User: What surface of the target does the binder cover? The target is Late endosomal/lysosomal adaptor and MAPK and MTOR activator 5 from Aphidomorpha, or possibly one domain of it.

Target: MEQSVLDEVSQLQSEHNVVGVLVSDNRGLCIFSSGGVKSDVSGHITFIANHISKLDTNEPYPTIVLKSDNKSCLIKGCENSCVSVLYENKQ

Starting binder, a 77-residue minibinder: MKKLSEMSLEEQEEFFDKIKKNGKGKLSFYDEDDNPVIFEIEKDDDGIFILTFYDENGEVFYDLEEIIDYALLLKKN

Predicted complex (target, then binder):
């Protein structure tokens, strides 16, 4: 797992209550899941990441945040995997 | 405003082209139950893409699975 991904997750954990983590491979298969995120969404997350990566040709692995009122999901891809972190929003 | 399934590939490409040019884009559509939904993509100052879904009254959807389902309704044909 790339260090830049680990740095982003660590900063997120310092600022938010993390309630789930999902790691998928580059085919969308779940490698690891914990907490409040279901493993069956791993393929959907990978499709979102691939779609968004086409929006910036200079950034092959953009960071994505799926935002809602109470919870958000940070998605960060790297060469071999995609890490998704579900967290509670701060007030 | 139309259902997302009625949006042409050209209309989808125009939406994403606006995001490439302007760093943001907003799309209003009806889901399959005729509920109005707003989908918004914004690239912030750090290069992070923020995806937000809410109804036309401004409410944000709470369920991660709902957010993912709406994001996947963007067609690729």
């Amino acid at each position: 797992m790339e260090q830049s991904v680990l740095d982003e997750v660590s900063q997120l954990q310092s600022e938010h209550n993390v309630v789930g983590v999902l790691v998928s491979d580059n085919r969308g298969l779940c490698i690891f899941s914990s907490g409040g995120v279901k493993s069956d969404v791993s393929g959907h997350i990978t499709f979102i990441a691939n779609h968004i990566s086409k929006l910036d040709t200079n950034e092959p692995y953009p960071t994505i945040v799926l935002k809602s009122d109470n919870k958000s999901c940070l998605i960060k891809g790297c060469e071999n995997s995609c890490v998704s972190v579900l967290y509670e929003n701060k007030q | 405003m139309k259902k997302l399934s009625e949006m042409s590939l050209e209309e989808q490409e125009e939406f994403f082209d606006k995001i490439k040019k302007n760093g943001k884009g907003k799309l209003s559509f009806y889901d399959e139950d005729d509920n109005p939904v707003i989908f918004e993509i914004e690239k912030d100052d750090d290069g992070i893409f923020i995806l937000t879904f809410y109804d036309e009254n401004g409410e944000v959807f709470y369920d991660l699975e709902e957010i993912i389902d709406y994001a996947l309704l963007l067609k690729k044909n």

Reply: It covers a target helix, around H44 to L55, and a neighboring strand, around I64 to K67. The binder's third strand pairs with that strand, while its two helices lie against the target helix. All structures and outcomes here are model predictions, so experiments could show something different.

User: The first trial is F49Y. On the binder's third strand, F49 touches target I52, L55, D56 and P62. How would you describe the impact on binding?

Reply: Negligible, as predicted, so the starting design remains the current lead. Tyrosine loses the D56 contact but keeps the others, along with the backbone hydrogen bonds to target T63 and V65. The shared aromatic ring probably does the work.

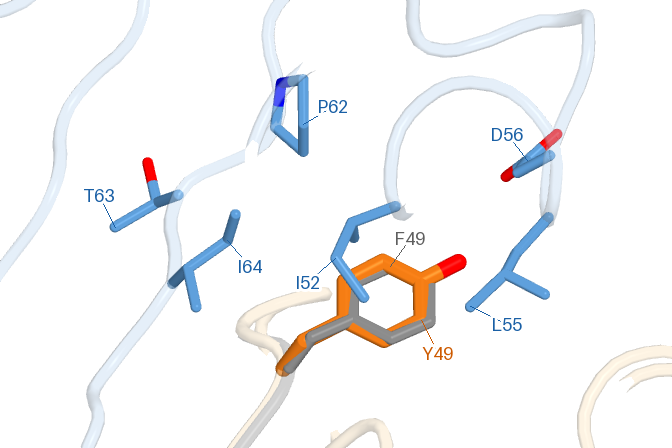
F49Y near target I52, L55, D56 and P62, with the old side chain gray, the new one orange and target residues blue. Dashes in these pictures mark polar contacts in a single prediction; a bond that most other predictions lack is treated as absent in the text.

User: Next come L51I, L64P and L72V. Strand residue L51 touches target I52, I64 and L66. In the second helix, L64 touches target C73, and L72 meets target H44 and F47. Would this variant improve on the current lead?

Reply: Yes, a predicted improvement, and all three carry forward. Isoleucine keeps leucine's partners, valine keeps only H44, and proline spreads across target K71, S72, C73 and L86. That broader fit may help, though no replacement is tested alone.

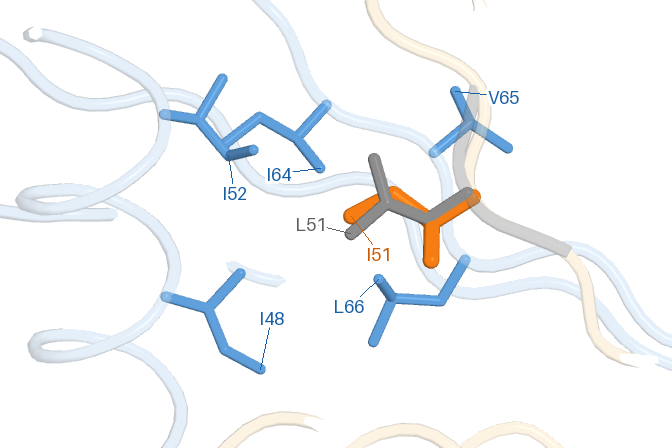
L51I beside target I52, I64 and L66.

User: Consider F16A, K43Y and A71N. First-helix F16 rests on target H51 and L55, second-strand K43 forms a salt bridge with target D56, and second-helix A71 touches target I48. Is the binder likely to get stickier?

Reply: No, it is predicted to be far less sticky. Alanine only grazes L55, tyrosine trades the salt bridge for a hydrogen bond and packing, and asparagine meets target H44 instead of I48. Lost nonpolar contact and lost charge pairing could both contribute.

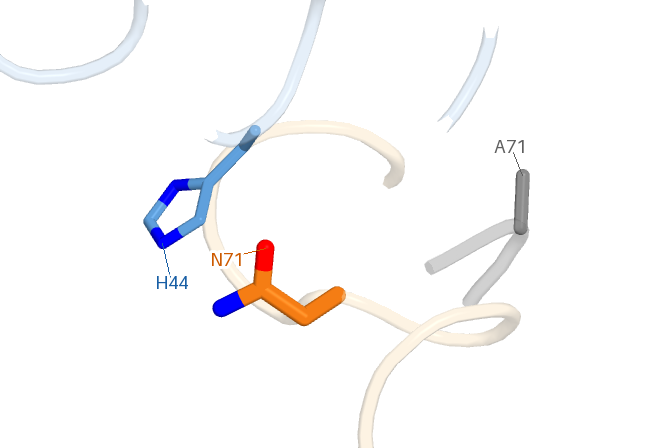
A71N near target H44, with the old binder overlaid on the new pose.

User: Any binding benefit from I51V with L74A? Binder I51 sits against target I52, I64 and L66, while loop residue L74 brushes target F47 and H51.

Reply: None, the pair is a large predicted liability. Valine keeps the backbone hydrogen bonds and L66 but loses I52 and I64, and alanine makes no lasting contact. Shortening both side chains plausibly leaves nonpolar surface uncovered.

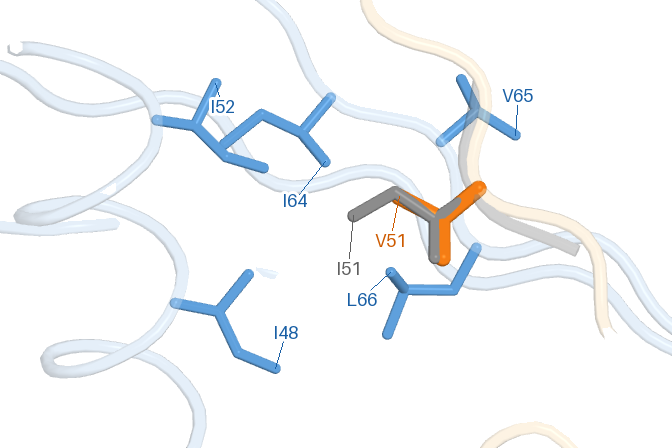
I51V with target I52, I64 and L66.

User: What do I51P, L74V and K76R do to affinity? Besides packing, binder I51 makes backbone hydrogen bonds with target V65 and K67. Loop residues L74 and K76 lightly touch target F47.

Reply: They sharply reduce predicted affinity. No reliable bound arrangement emerges, so the new contacts are unknown. Proline lacks a backbone NH and could disrupt the strand pairing, although the other replacements may share the blame.

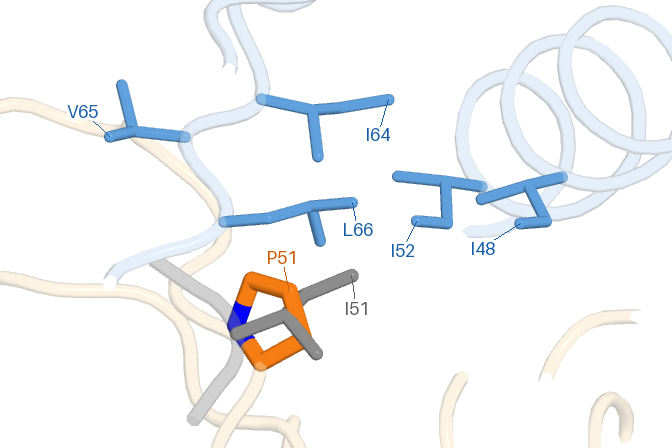
I51P with target I64, V65 and L66.

User: In the loop after the binder's third strand, V60 touches target S68 and D69, and F61 has no regular partner. With V60P and F61S, is binding expected to hold, rise or fall?

Reply: It is expected to rise, and both join the current lead. Proline keeps valine's partners and adds a backbone hydrogen bond with D69, which serine also brushes. Nearby, binder E65 gains a salt bridge with target K71, and binder P64 reaches target L66. The pair may settle the loop into a better shape.

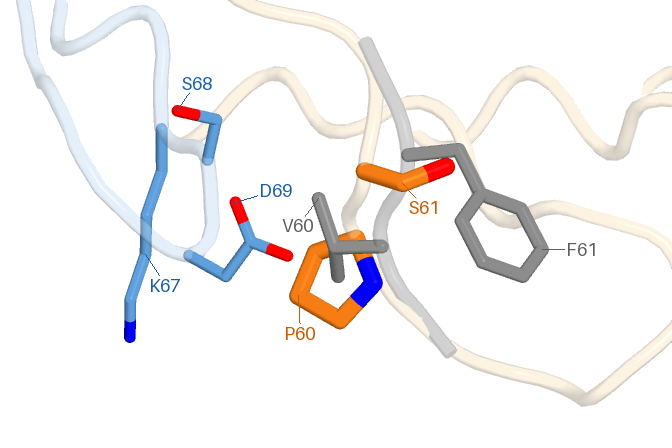
V60P and F61S beside target S68 and D69.

User: How would you describe the impact of A71L alone? That alanine in the binder's second helix touches target I48.

Reply: Positive, according to the prediction, and it carries forward. Leucine touches the same I48, so no new partner explains the gain. Its larger nonpolar side chain probably fills the space more completely.

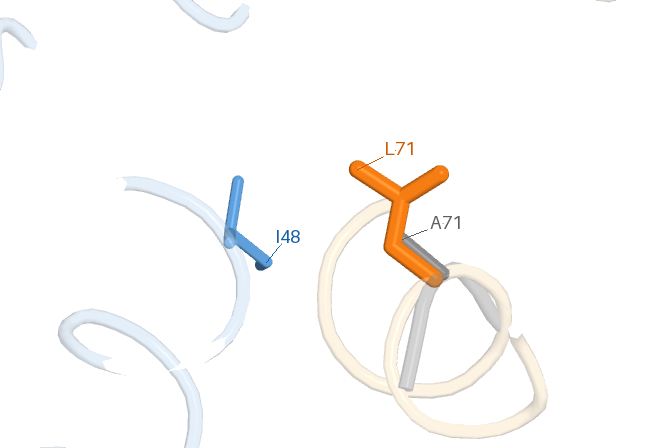
A71L against target I48.

User: Would V37A, D69F and K76F improve on the current lead? Binder V37, in the second strand, and D69, in the second helix, have no persistent target contact. K76 skims target F47 and H51.

Reply: No, it is predicted to be a lateral change. Positions 37 and 69 still make no contact. F76 settles against F47 and H51, but binder L74 loses F47 and binder K75 loses a backbone hydrogen bond to H51. The gains and losses may cancel.

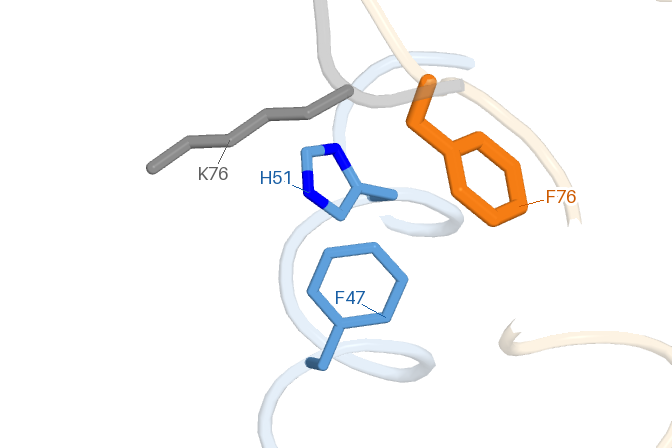
K76F near target F47 and H51, with the old binder overlaid on the new pose.

User: Are F16K and T52V likely to make the binder stickier? F16 lies on target H51 and L55, and third-strand T52 grazes target K67.

Reply: No, much less sticky in the model. Valine still grazes K67, while lysine keeps L55 but loses H51. The binder's tail also loses contacts with target F47 and H51. A weaker hold on that helix may be responsible, but the two replacements are not separated.

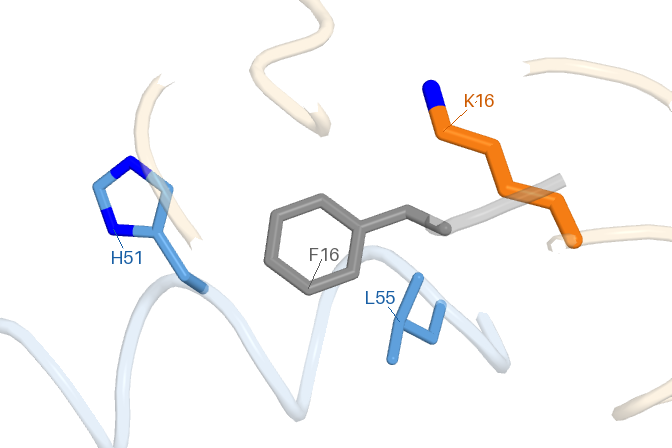
F16K near target H51 and L55.

User: Any benefit from F16K with Y30L and V72A? F16 again starts on target H51 and L55. First-strand Y30 has no regular target contact, and V72 touches target H44.

Reply: No predicted benefit or harm, so the current lead stays. This time lysine hydrogen-bonds to H51 while touching L55. Alanine retains H44, and L30 makes no contact. The hydrogen bond might compensate for the missing ring, so lysine's effect seems to depend on context.

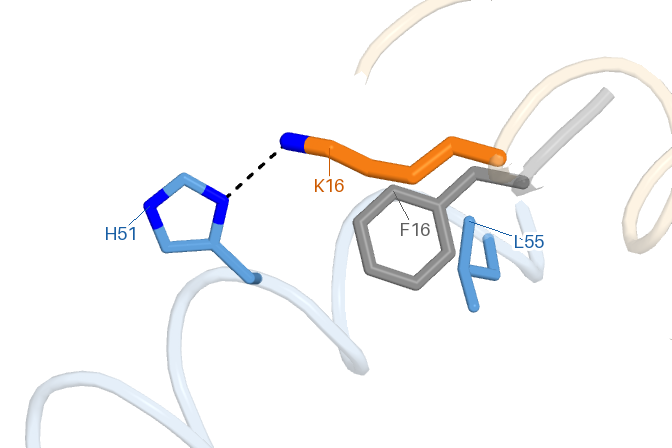
F16K alongside target H51 and L55.

User: What do F16V, K43Y and P64G do to affinity? Binder F16 covers target H51 and L55, K43 pairs with target D56, and P64 contacts target L66, K71, S72, C73 and L86.

Reply: They greatly reduce it in the prediction, and the model cannot place the binder with confidence. Removing an aromatic ring, a positive charge and a rigid proline together may weaken several anchors, but their shares are unknown.

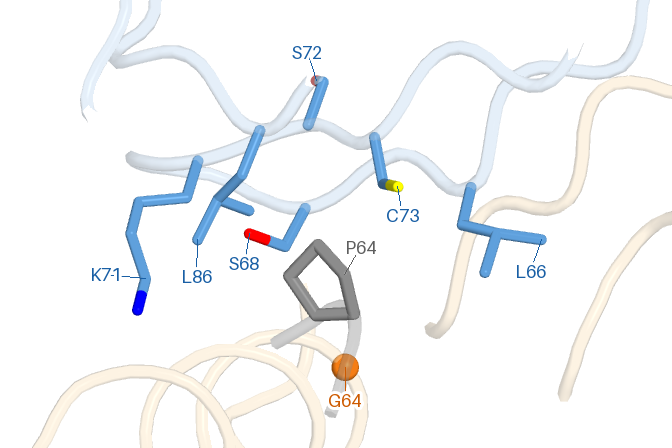
P64G near target L66, C73 and L86, with the variant overlaid on the earlier design's pose.

User: Should F16K, P60E and S61V keep, gain or lose binding? F16 touches target H51 and L55. Binder P60 packs against target S68 and D69, bonding to the latter's backbone, and S61 brushes D69.

Reply: They are expected to lose a great deal. Glutamate forms a salt bridge with target K67 and a hydrogen bond to the D69 backbone, but valine makes no lasting contact and lysine keeps only L55. The new bridge may not make up for a looser loop and the lost H51 contact.

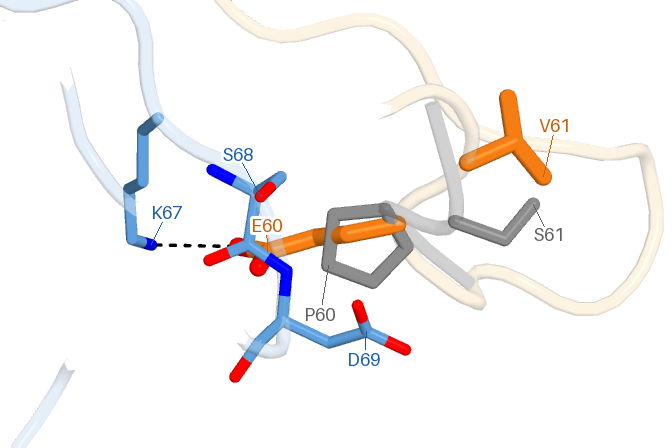
P60E and S61V near target K67, S68 and D69.

User: How would you describe the impact of L9K with F16K? Both lie in the binder's first helix, where L9 has no regular target contact and F16 meets target H51 and L55.

Reply: Negative, as modelled. K9 makes no contact, and K16 touches L55 without bonding to H51. Binder I51 also loses target I52. This fits the idea that losing the H51 contact is costly, though L9K could affect the binder's own fold.

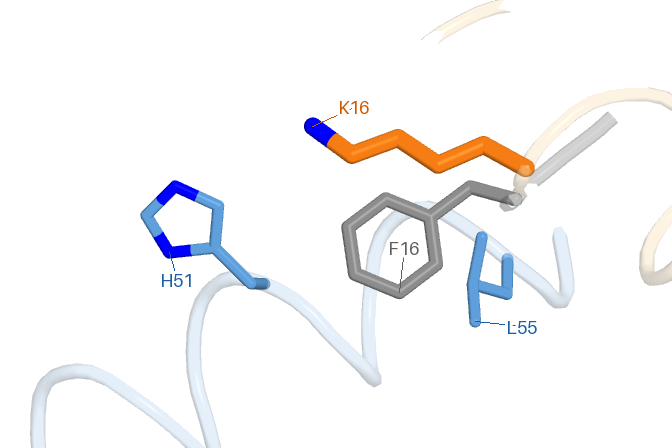
F16K with target H51 and L55.

User: Would Q12H, F16L and I51L improve on the current lead? First-helix Q12 grazes target H51, F16 covers target H51 and L55, and binder I51 touches target I52, I64 and L66.

Reply: No, a predicted setback. H12 still grazes H51, and binder L51 keeps isoleucine's partners, but L16 touches only L55. The missing H51 contact is again a plausible cause, though a subtler change in fit at binder position 51 is possible.

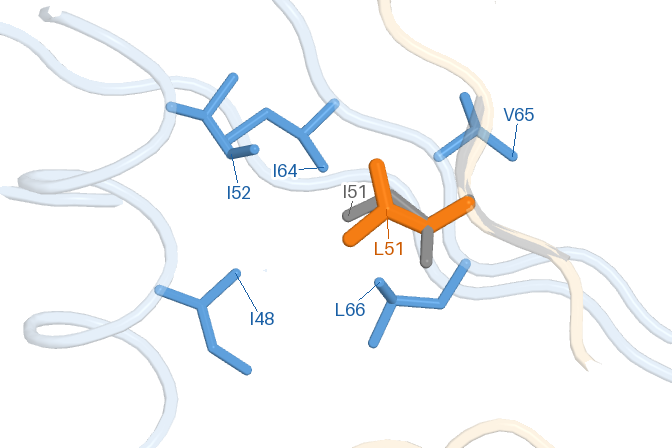
I51L beside target I52, I64 and L66.

User: Are Y62H, I67V and K76E likely to make it stickier? Loop residue Y62 skims target K67 and S68, second-helix I67 touches target L66, and K76 brushes target F47 and H51.

Reply: No, it is computed to be far less sticky. H62 and V67 keep the same partners, E76 rests on F47, and binder P60 loses its backbone hydrogen bond with target D69. Smaller side chains might support that loop less well, but the contacts do little to explain so large a drop.

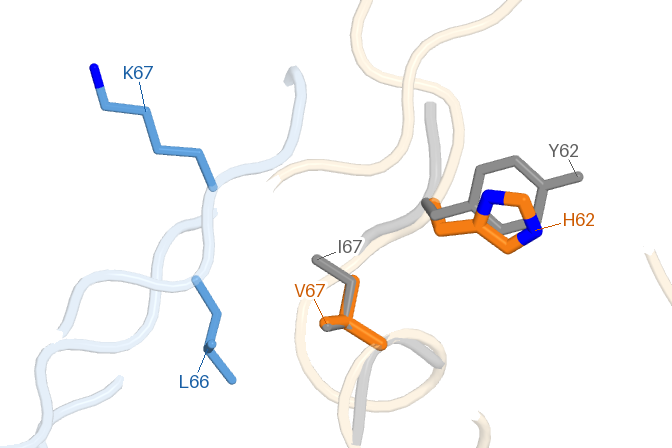
Y62H and I67V near target L66 and K67.

User: Any benefit from K43R with D45K? Binder K43 forms a salt bridge with target D56, and loop residue D45 has no persistent target contact.

Reply: Neither benefit nor harm is predicted, and the current lead stays. Arginine bridges to both target D56 and E59, while K45 makes no contact and binder F49 loses D56. One salt bridge here may be enough.

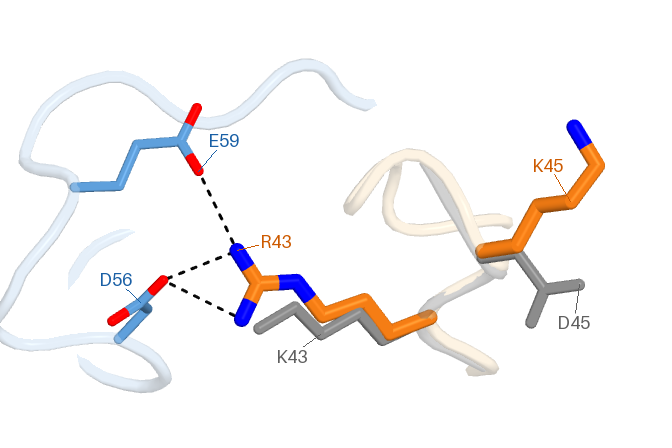
K43R and D45K, shown with target D56 and E59.

User: What does K43R with E65Q do to affinity? Binder K43 pairs with target D56, and second-helix E65 pairs with target K71.

Reply: It leaves predicted affinity about the same. Arginine keeps the D56 bridge, while glutamine gives up K71 and just brushes target V41. The K71 bridge therefore seems dispensable in this setting.

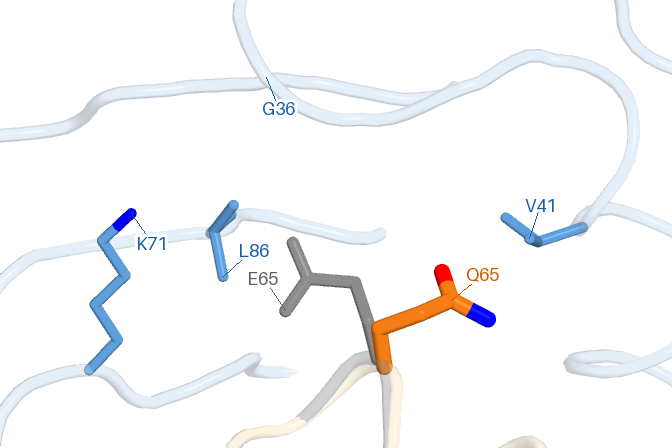
E65Q near target V41 and K71.

User: Which design comes out best overall?

Reply: The one carrying L51I, V60P, F61S, L64P, A71L and L72V. It is predicted to bind far better than the start, and its interface is modelled with confidence.

Final binder: MKKLSEMSLEEQEEFFDKIKKNGKGKLSFYDEDDNPVIFEIEKDDDGIFIITFYDENGEPSYDPEEIIDYLVLLKKN

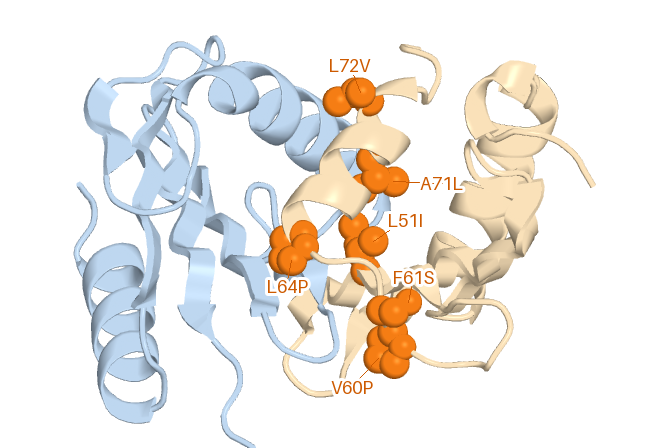
The whole final complex, with the target pale blue, the binder pale orange and side chains that differ from the start as orange spheres.

User: What does this target want from a binder?

Reply: The predictions favor a strand that pairs with target T63, V65 and K67, with an aromatic ring at binder position 49 and isoleucine at 51 covering the nonpolar surface around target I52. They favor leucine at binder 71 against target I48, the clearest single gain, and phenylalanine at 16 over target H51 and L55.

Prolines at binder 60 and 64 appear in the improved designs, fitting against target S68 and D69 and around target C73, though each arrives with other replacements. Lysine or arginine at binder 43 suits target D56, while extra salt bridges bring no evident gain.

The predictions argue against valine or proline at binder 51, losing contact with target H51 from position 16, and shrinking the nonpolar residues at 67 and 74. Those warnings all come from combined replacements, so the cost of each alone remains uncertain.